Client: The target is deoxyuridine 5'-triphosphate nucleotidohydrolase from Halomicroarcula: MFKSGQFVAERLDDLTGAQIQPNGVDLRLGAVYEQVEPGRIGREGKTVGDRREVEPEDGVYALDVGGYIVEYGDRVVIPEGHVGFLYPRSSLLRNSCMLDTAVWDAGYEGRGEGLLEVHHPIELEAGARIAQLVLAEAAHEGTYEGSYQGENLE

The starting minibinder is: GDPGDAMFRVPMPPAQRRRWLRHFRRRRQHIPEVMAAARGRIADNARRRRSGEASSDAELAEADASDATNRAWLRYLRREQRKTRRRLRLVEAQ

Consultant: All structures and binding effects here come from computation, not measurement.

Client: The first variant is H23R. The binder's His23, on helix 2, lies against the target's Ala62 and Asp64 and hydrogen-bonds to the Ala62 backbone. What happens?

Consultant: Predicted binding is much stronger, and this becomes the baseline. Arg23 keeps the backbone bond, rests on the target's Val54 and Ala62, and adds a salt bridge to Glu34. Arginine's length and positive charge probably suit this acidic surface better than a shorter, mostly neutral histidine.

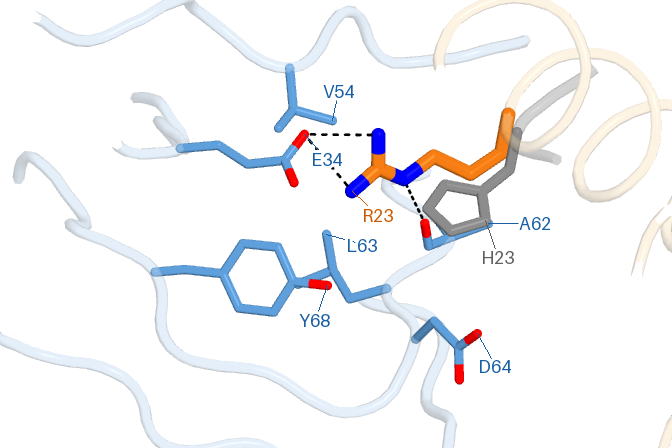
H23R near the target's Glu34, Val54, Ala62 and Asp64, with the old side chain gray, the new one orange and target residues blue. Throughout, dashed lines are the polar contacts of just the one model drawn; only those that persist from model to model count as bonds in the text.

Client: What about R19Y? Arg19, a turn earlier, touches the target's Glu57 and Val60 and forms a salt bridge with Glu123.

Consultant: That is expected to hurt badly, so Arg19 stays. The variant has no reliable placement on the target, leaving no contacts to read. Perhaps a bulky, rigid ring fits poorly here.

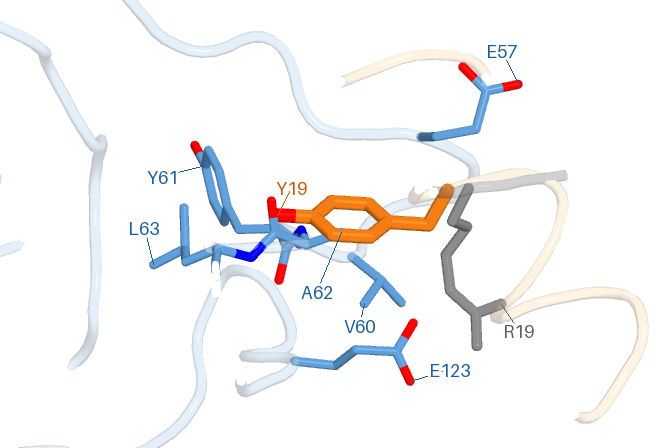
R19Y laid onto the baseline's pose, near the target's Glu57, Val60 and Glu123.

Client: And F24N? Phe24, also on helix 2, rests against the target's Asp64.

Consultant: Predicted affinity is far lower, and the swap is dropped. The binding arrangement becomes uncertain. One lost contact hardly explains that; the ring may also support the binder's fold, and asparagine is a poor helix former.

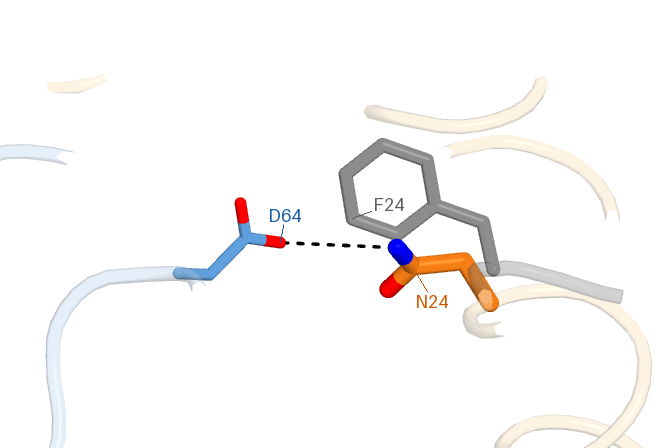
F24N beside the target's Asp64.

Client: How does R19E fare, replacing the arginine next to the target's Glu57, Val60 and Glu123?

Consultant: It is predicted to be very damaging, with no dependable model of the complex. A negative charge between two target glutamates would probably be repelled. The baseline stands.

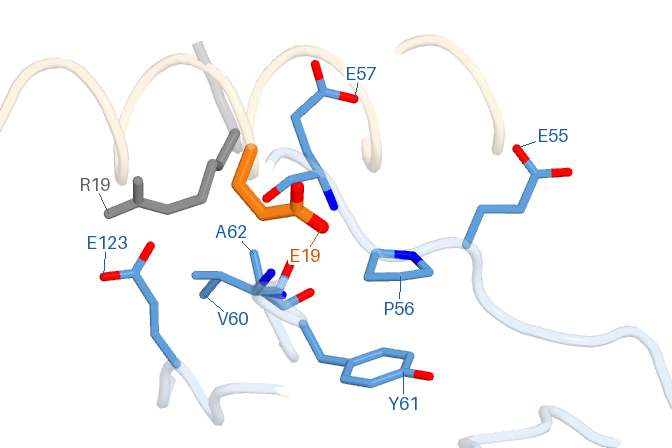
R19E laid onto the baseline's pose, among the target's Glu57, Val60 and Glu123.

Client: Take H30W/W73N. His30 leans on the target's Arg52, while Trp73, on helix 3, covers its Val36, Glu37 and Pro38.

Consultant: The pair is predicted to bind more weakly and is not kept. Trp30 touches the target's Val36 and Arg52. Asn73 meets Pro38 and hydrogen-bonds to the Val36 backbone. Elsewhere, the binder's Arg18 and Arg23 gain contacts while Phe8, Trp20 and Lys83 lose some. Removing the broad ring at 73 may be the cost, but the two swaps cannot be separated.

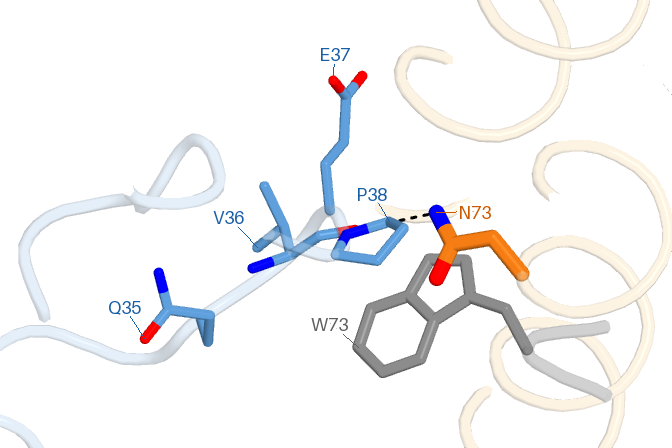
W73N beside the target's Gln35, Val36, Glu37 and Pro38.

Client: What of W20V? Trp20 spreads across the target's Ala62, Leu63, Asp64, Pro121 and Glu123.

Consultant: Predicted binding is far weaker, so Trp20 remains. The variant finds no convincing position on the target. Tryptophan spans two stretches of the target chain, and valine is presumably too small to do that.

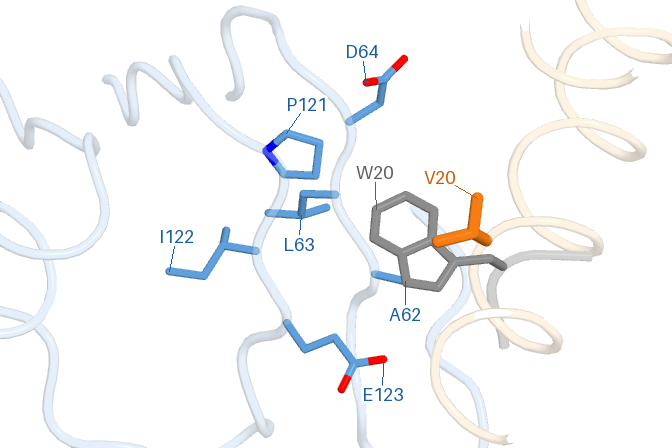
W20V facing the target's Ala62, Leu63, Asp64, Pro121 and Glu123.

Client: Next is Q16Y/R26K, both on helix 2. Gln16 touches the target's Glu123, and Arg26 its Glu55.

Consultant: Together they are expected to hurt, and neither is adopted. Both contacts survive, Lys26 adds a salt bridge to Glu55, and the binder's Trp20 gains a hydrogen bond to Glu123. The contacts do not explain the decline.

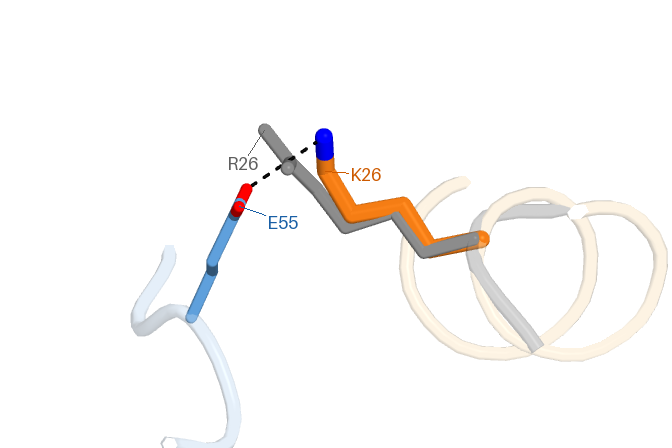
R26K next to the target's Glu55.

Client: And R27D/N70V? Arg27 forms a salt bridge with the target's Glu34, and Asn70, on helix 3, just grazes its Pro38.

Consultant: Predicted affinity is lower, so the baseline is unchanged. Asp27 puts a negative charge beside Glu34, while Val70 stays at the margin. Trading attraction for repulsion is the likelier cause, though it is not isolated. New hydrogen bonds from the binder's Trp20 and Arg23 do not make up the difference.

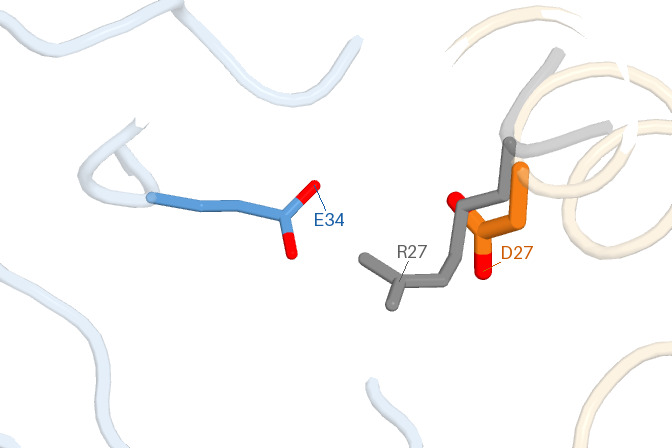
R27D next to the target's Glu34.

Client: Consider R19N/R26Q. Arg19 pairs with the target's Glu123 and touches Glu57 and Val60; Arg26 lies against its Glu55.

Consultant: Predicted binding is weaker, and both arginines stay. Asn19 touches Val60 and hydrogen-bonds to Glu123, and Gln26 bonds to Glu55 and its backbone. However, the binder's Gln16, Trp20 and Lys83 each lose contacts. Removing two positive charges from an acidic interface may contribute, but neither swap can be blamed individually.

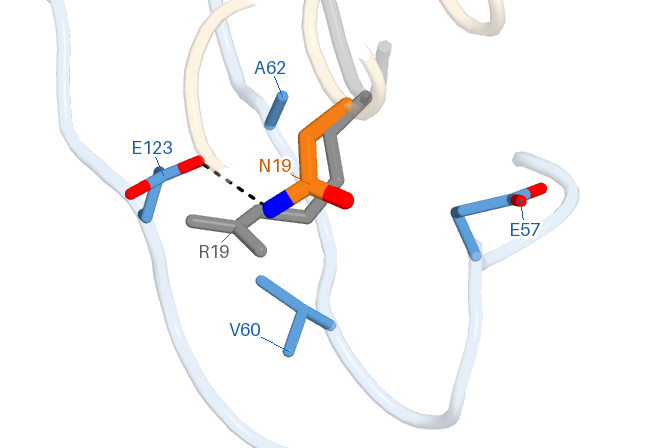
R19N near the target's Glu57, Val60 and Glu123.

Client: What about R19I/R87V? These arginines form salt bridges with the target's Glu123 and, from helix 3, its Asp64.

Consultant: This variant is predicted to bind more weakly and is set aside. Ile19 touches only the target's Glu57, and Val87 has no lasting contact. The binder's Gln16 and Trp20 pick up hydrogen bonds to Glu123, and Arg23 pairs with Asp64. Either lost salt bridge could matter; this variant alone cannot say which.

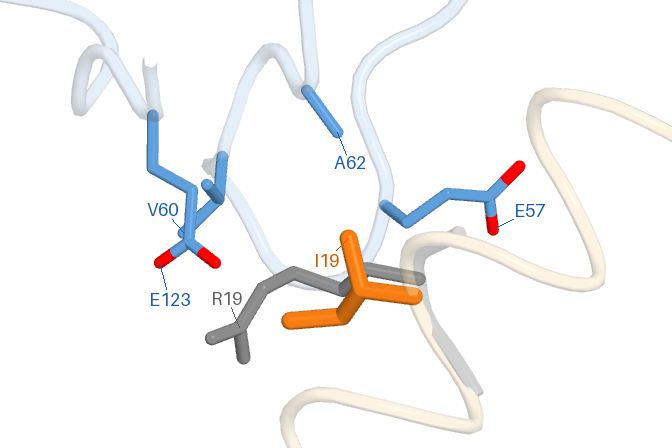
R19I, from the double swap, near the target's Glu57, Val60 and Glu123.

Client: On helix 1, Met7 rests on the target's Pro121. What does M7L do?

Consultant: It is predicted to be tolerated, with no real gain, so Met7 stays. Leu7 touches the target's His120 as well as Pro121. One medium-sized nonpolar side chain probably serves much like another.

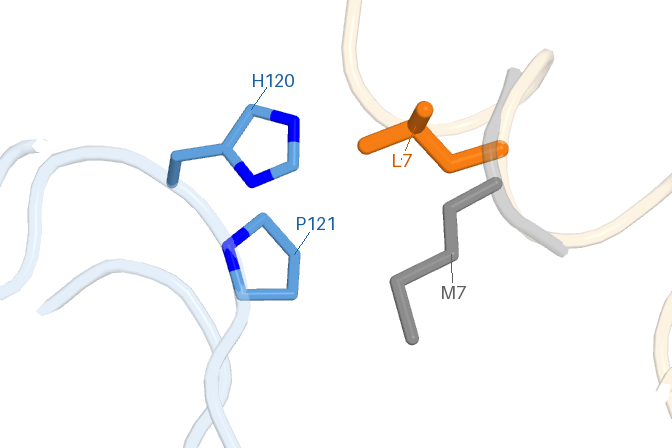
M7L beside the target's His120 and Pro121.

Client: And R19I alone, replacing that arginine's contacts with the target's Glu57, Val60 and Glu123?

Consultant: Predicted affinity is about the same, and the baseline keeps Arg19. Ile19 sits against Val60, while the binder's Gln16 and Trp20 hydrogen-bond to Glu123 and Arg26 reaches Glu57. Nonpolar contact and help from neighbors seem to make the salt bridge dispensable. That points to R87V, alone or in combination, as the trouble in the earlier pair.

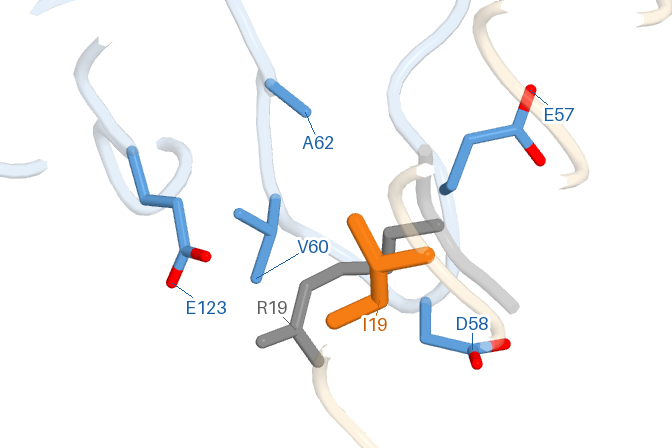
R19I alone, near the target's Glu57, Val60 and Glu123.

Client: How about R22K/Q81M? Arg22 lies against the target's Glu57 in a salt bridge. Gln81, on helix 3, has no consistent target contact.

Consultant: The pair is predicted to be advantageous and becomes the baseline. Lys22 keeps the same interactions with Glu57, and Met81 also stays off the target. The contacts offer no explanation, and the credit cannot be divided.

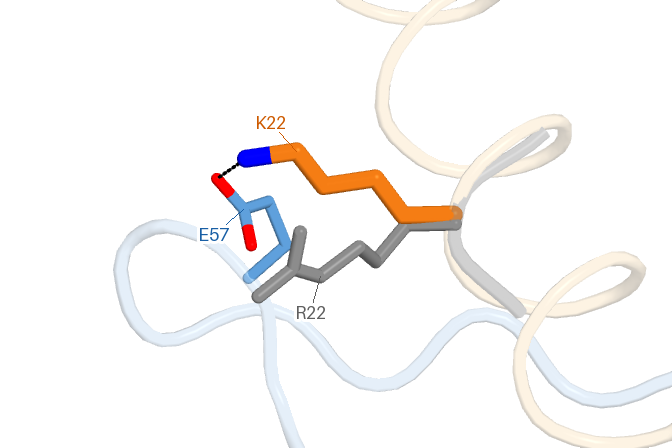
R22K next to the target's Glu57.

Client: Now M7F. In this baseline, Met7 touches the target's His120 and Pro121.

Consultant: It is predicted to bind more tightly and is carried forward. Phe7 meets the same two residues, and the binder's Gln16 gains a hydrogen bond to the target's Glu123. A flat aromatic face plausibly fits the histidine and proline rings better than methionine or leucine does.

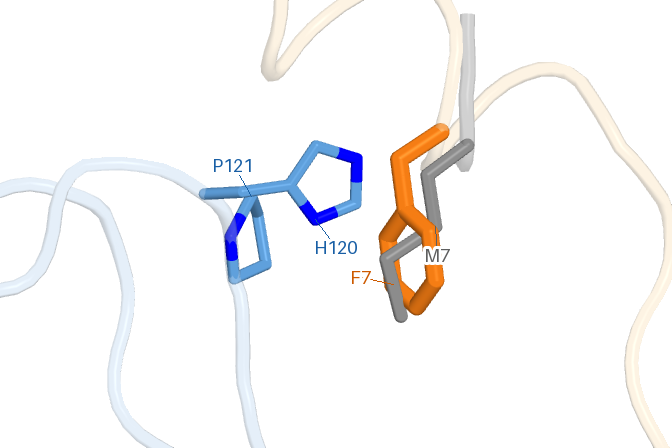
M7F beside the target's His120 and Pro121.

Client: What of A6S? Ala6, on helix 1, makes no regular contact with the target.

Consultant: Predicted binding is essentially unchanged, so Ala6 stays. Ser6 does not engage the target either, and its hydroxyl presumably has little to offer there.

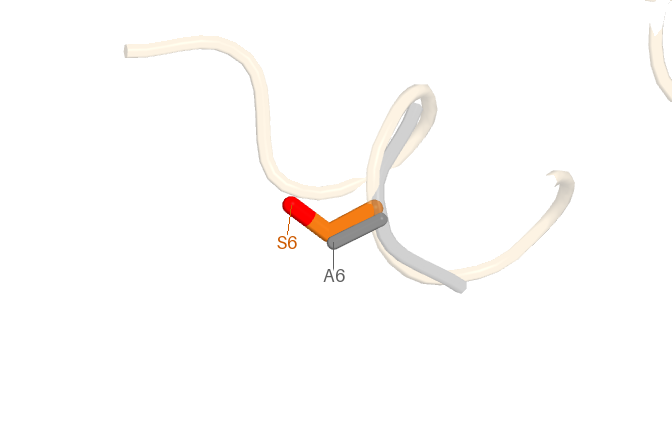
A6S, with no target residue close enough to be drawn.

Client: And H30M, where the histidine leans on the target's Arg52?

Consultant: It is expected to make little difference and is not taken up. Met30 reaches the target's Glu34 and Val36 as well as Arg52. Touching more residues need not help; confining a flexible side chain may offset the added contact.

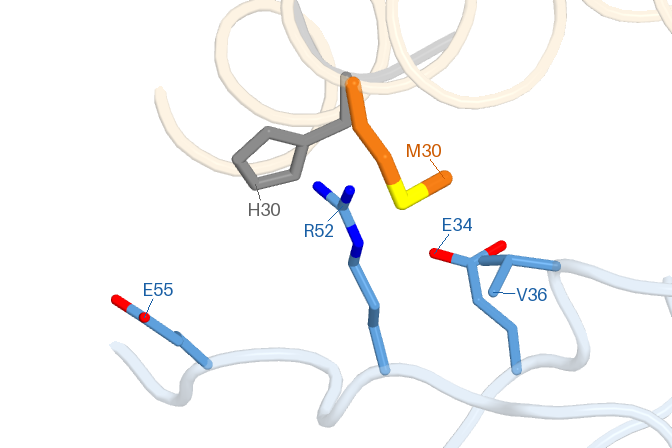
H30M near the target's Glu34, Val36 and Arg52.

Client: What does N70D do? Asn70 only brushes the target's Pro38.

Consultant: It is predicted to be neutral, and the baseline holds. Asp70 makes the same glancing contact, probably too peripheral for its charge to matter.

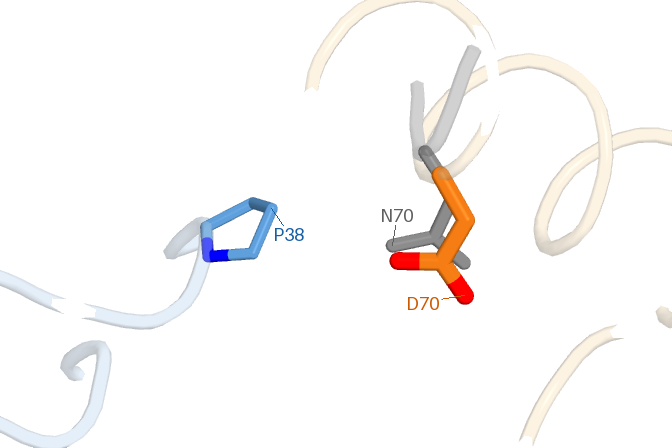
N70D near the target's Pro38.

Client: Then D44A/R87H. Asp44, on helix 2, has no stable target contact, while Arg87 lies against the target's Asp64 in a salt bridge.

Consultant: Predicted affinity is higher, and both swaps are kept. His87 hydrogen-bonds to Asp64, and Ala44 remains off the target. The binder's Pro3 now touches the target's His120, though its Asp2 comes near the like-charged Asp64. Histidine may preserve a useful polar link that valine could not, and alanine may steady the helix while removing a negative charge. Neither contribution is isolated.

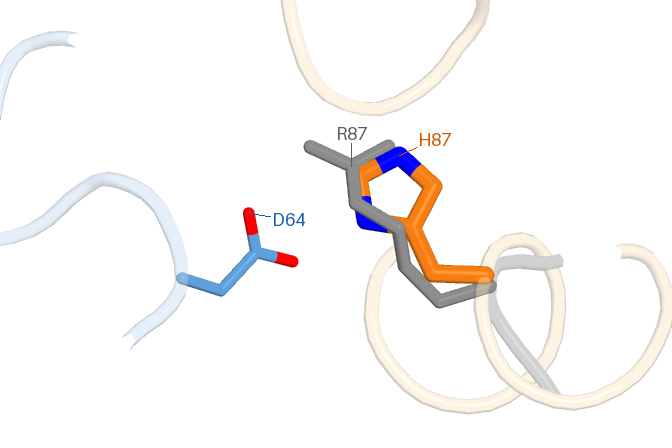
R87H next to the target's Asp64.

Client: Which design comes out best overall?

Consultant: That last variant, carrying M7F/R22K/H23R/D44A/Q81M/R87H. Its interface is modelled with confidence, and its predicted binding is much stronger than the starting design's. Its sequence is: GDPGDAFFRVPMPPAQRRRWLKRFRRRRQHIPEVMAAARGRIAANARRRRSGEASSDAELAEADASDATNRAWLRYLRREMRKTRRHLRLVEAQ

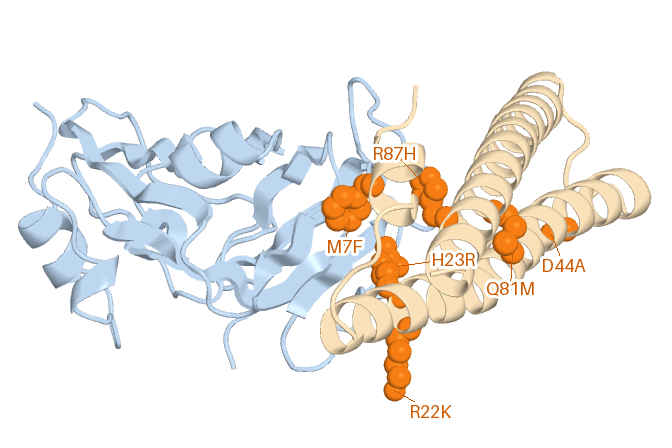
The whole final complex, with the target pale blue, the binder pale orange and side chains that differ from the start as orange spheres.

Client: So what does this target want from a binder?

Consultant: The predictions favor aromatic anchors surrounded by positive side chains, mostly on helix 2. The binder's Trp20 covers the target's Ala62 to Asp64 and Pro121, with Phe24 alongside. Phe7 suits the target's His120 and Pro121. Arg23 brings the largest predicted gain, reaching both the target's Glu34 and its Ala62 backbone.

On thinner evidence, from paired swaps, they favor Arg27 at the target's Glu34, Arg26 near Glu55 and Glu57, Trp73 over Val36 to Pro38, and a hydrogen-bond donor at binder position 87 for Asp64. Lysine or arginine at binder position 22 pairs with Glu57. Position 19 accepts arginine or isoleucine, and positions 6, 30 and 70 each tolerate a modest change.

The predictions argue against small replacements for Trp20 or Phe24, tyrosine at 19, and acidic side chains facing the target's glutamates, as at 19 and probably 27. They also give no reason to favor a swap merely because it adds contacts.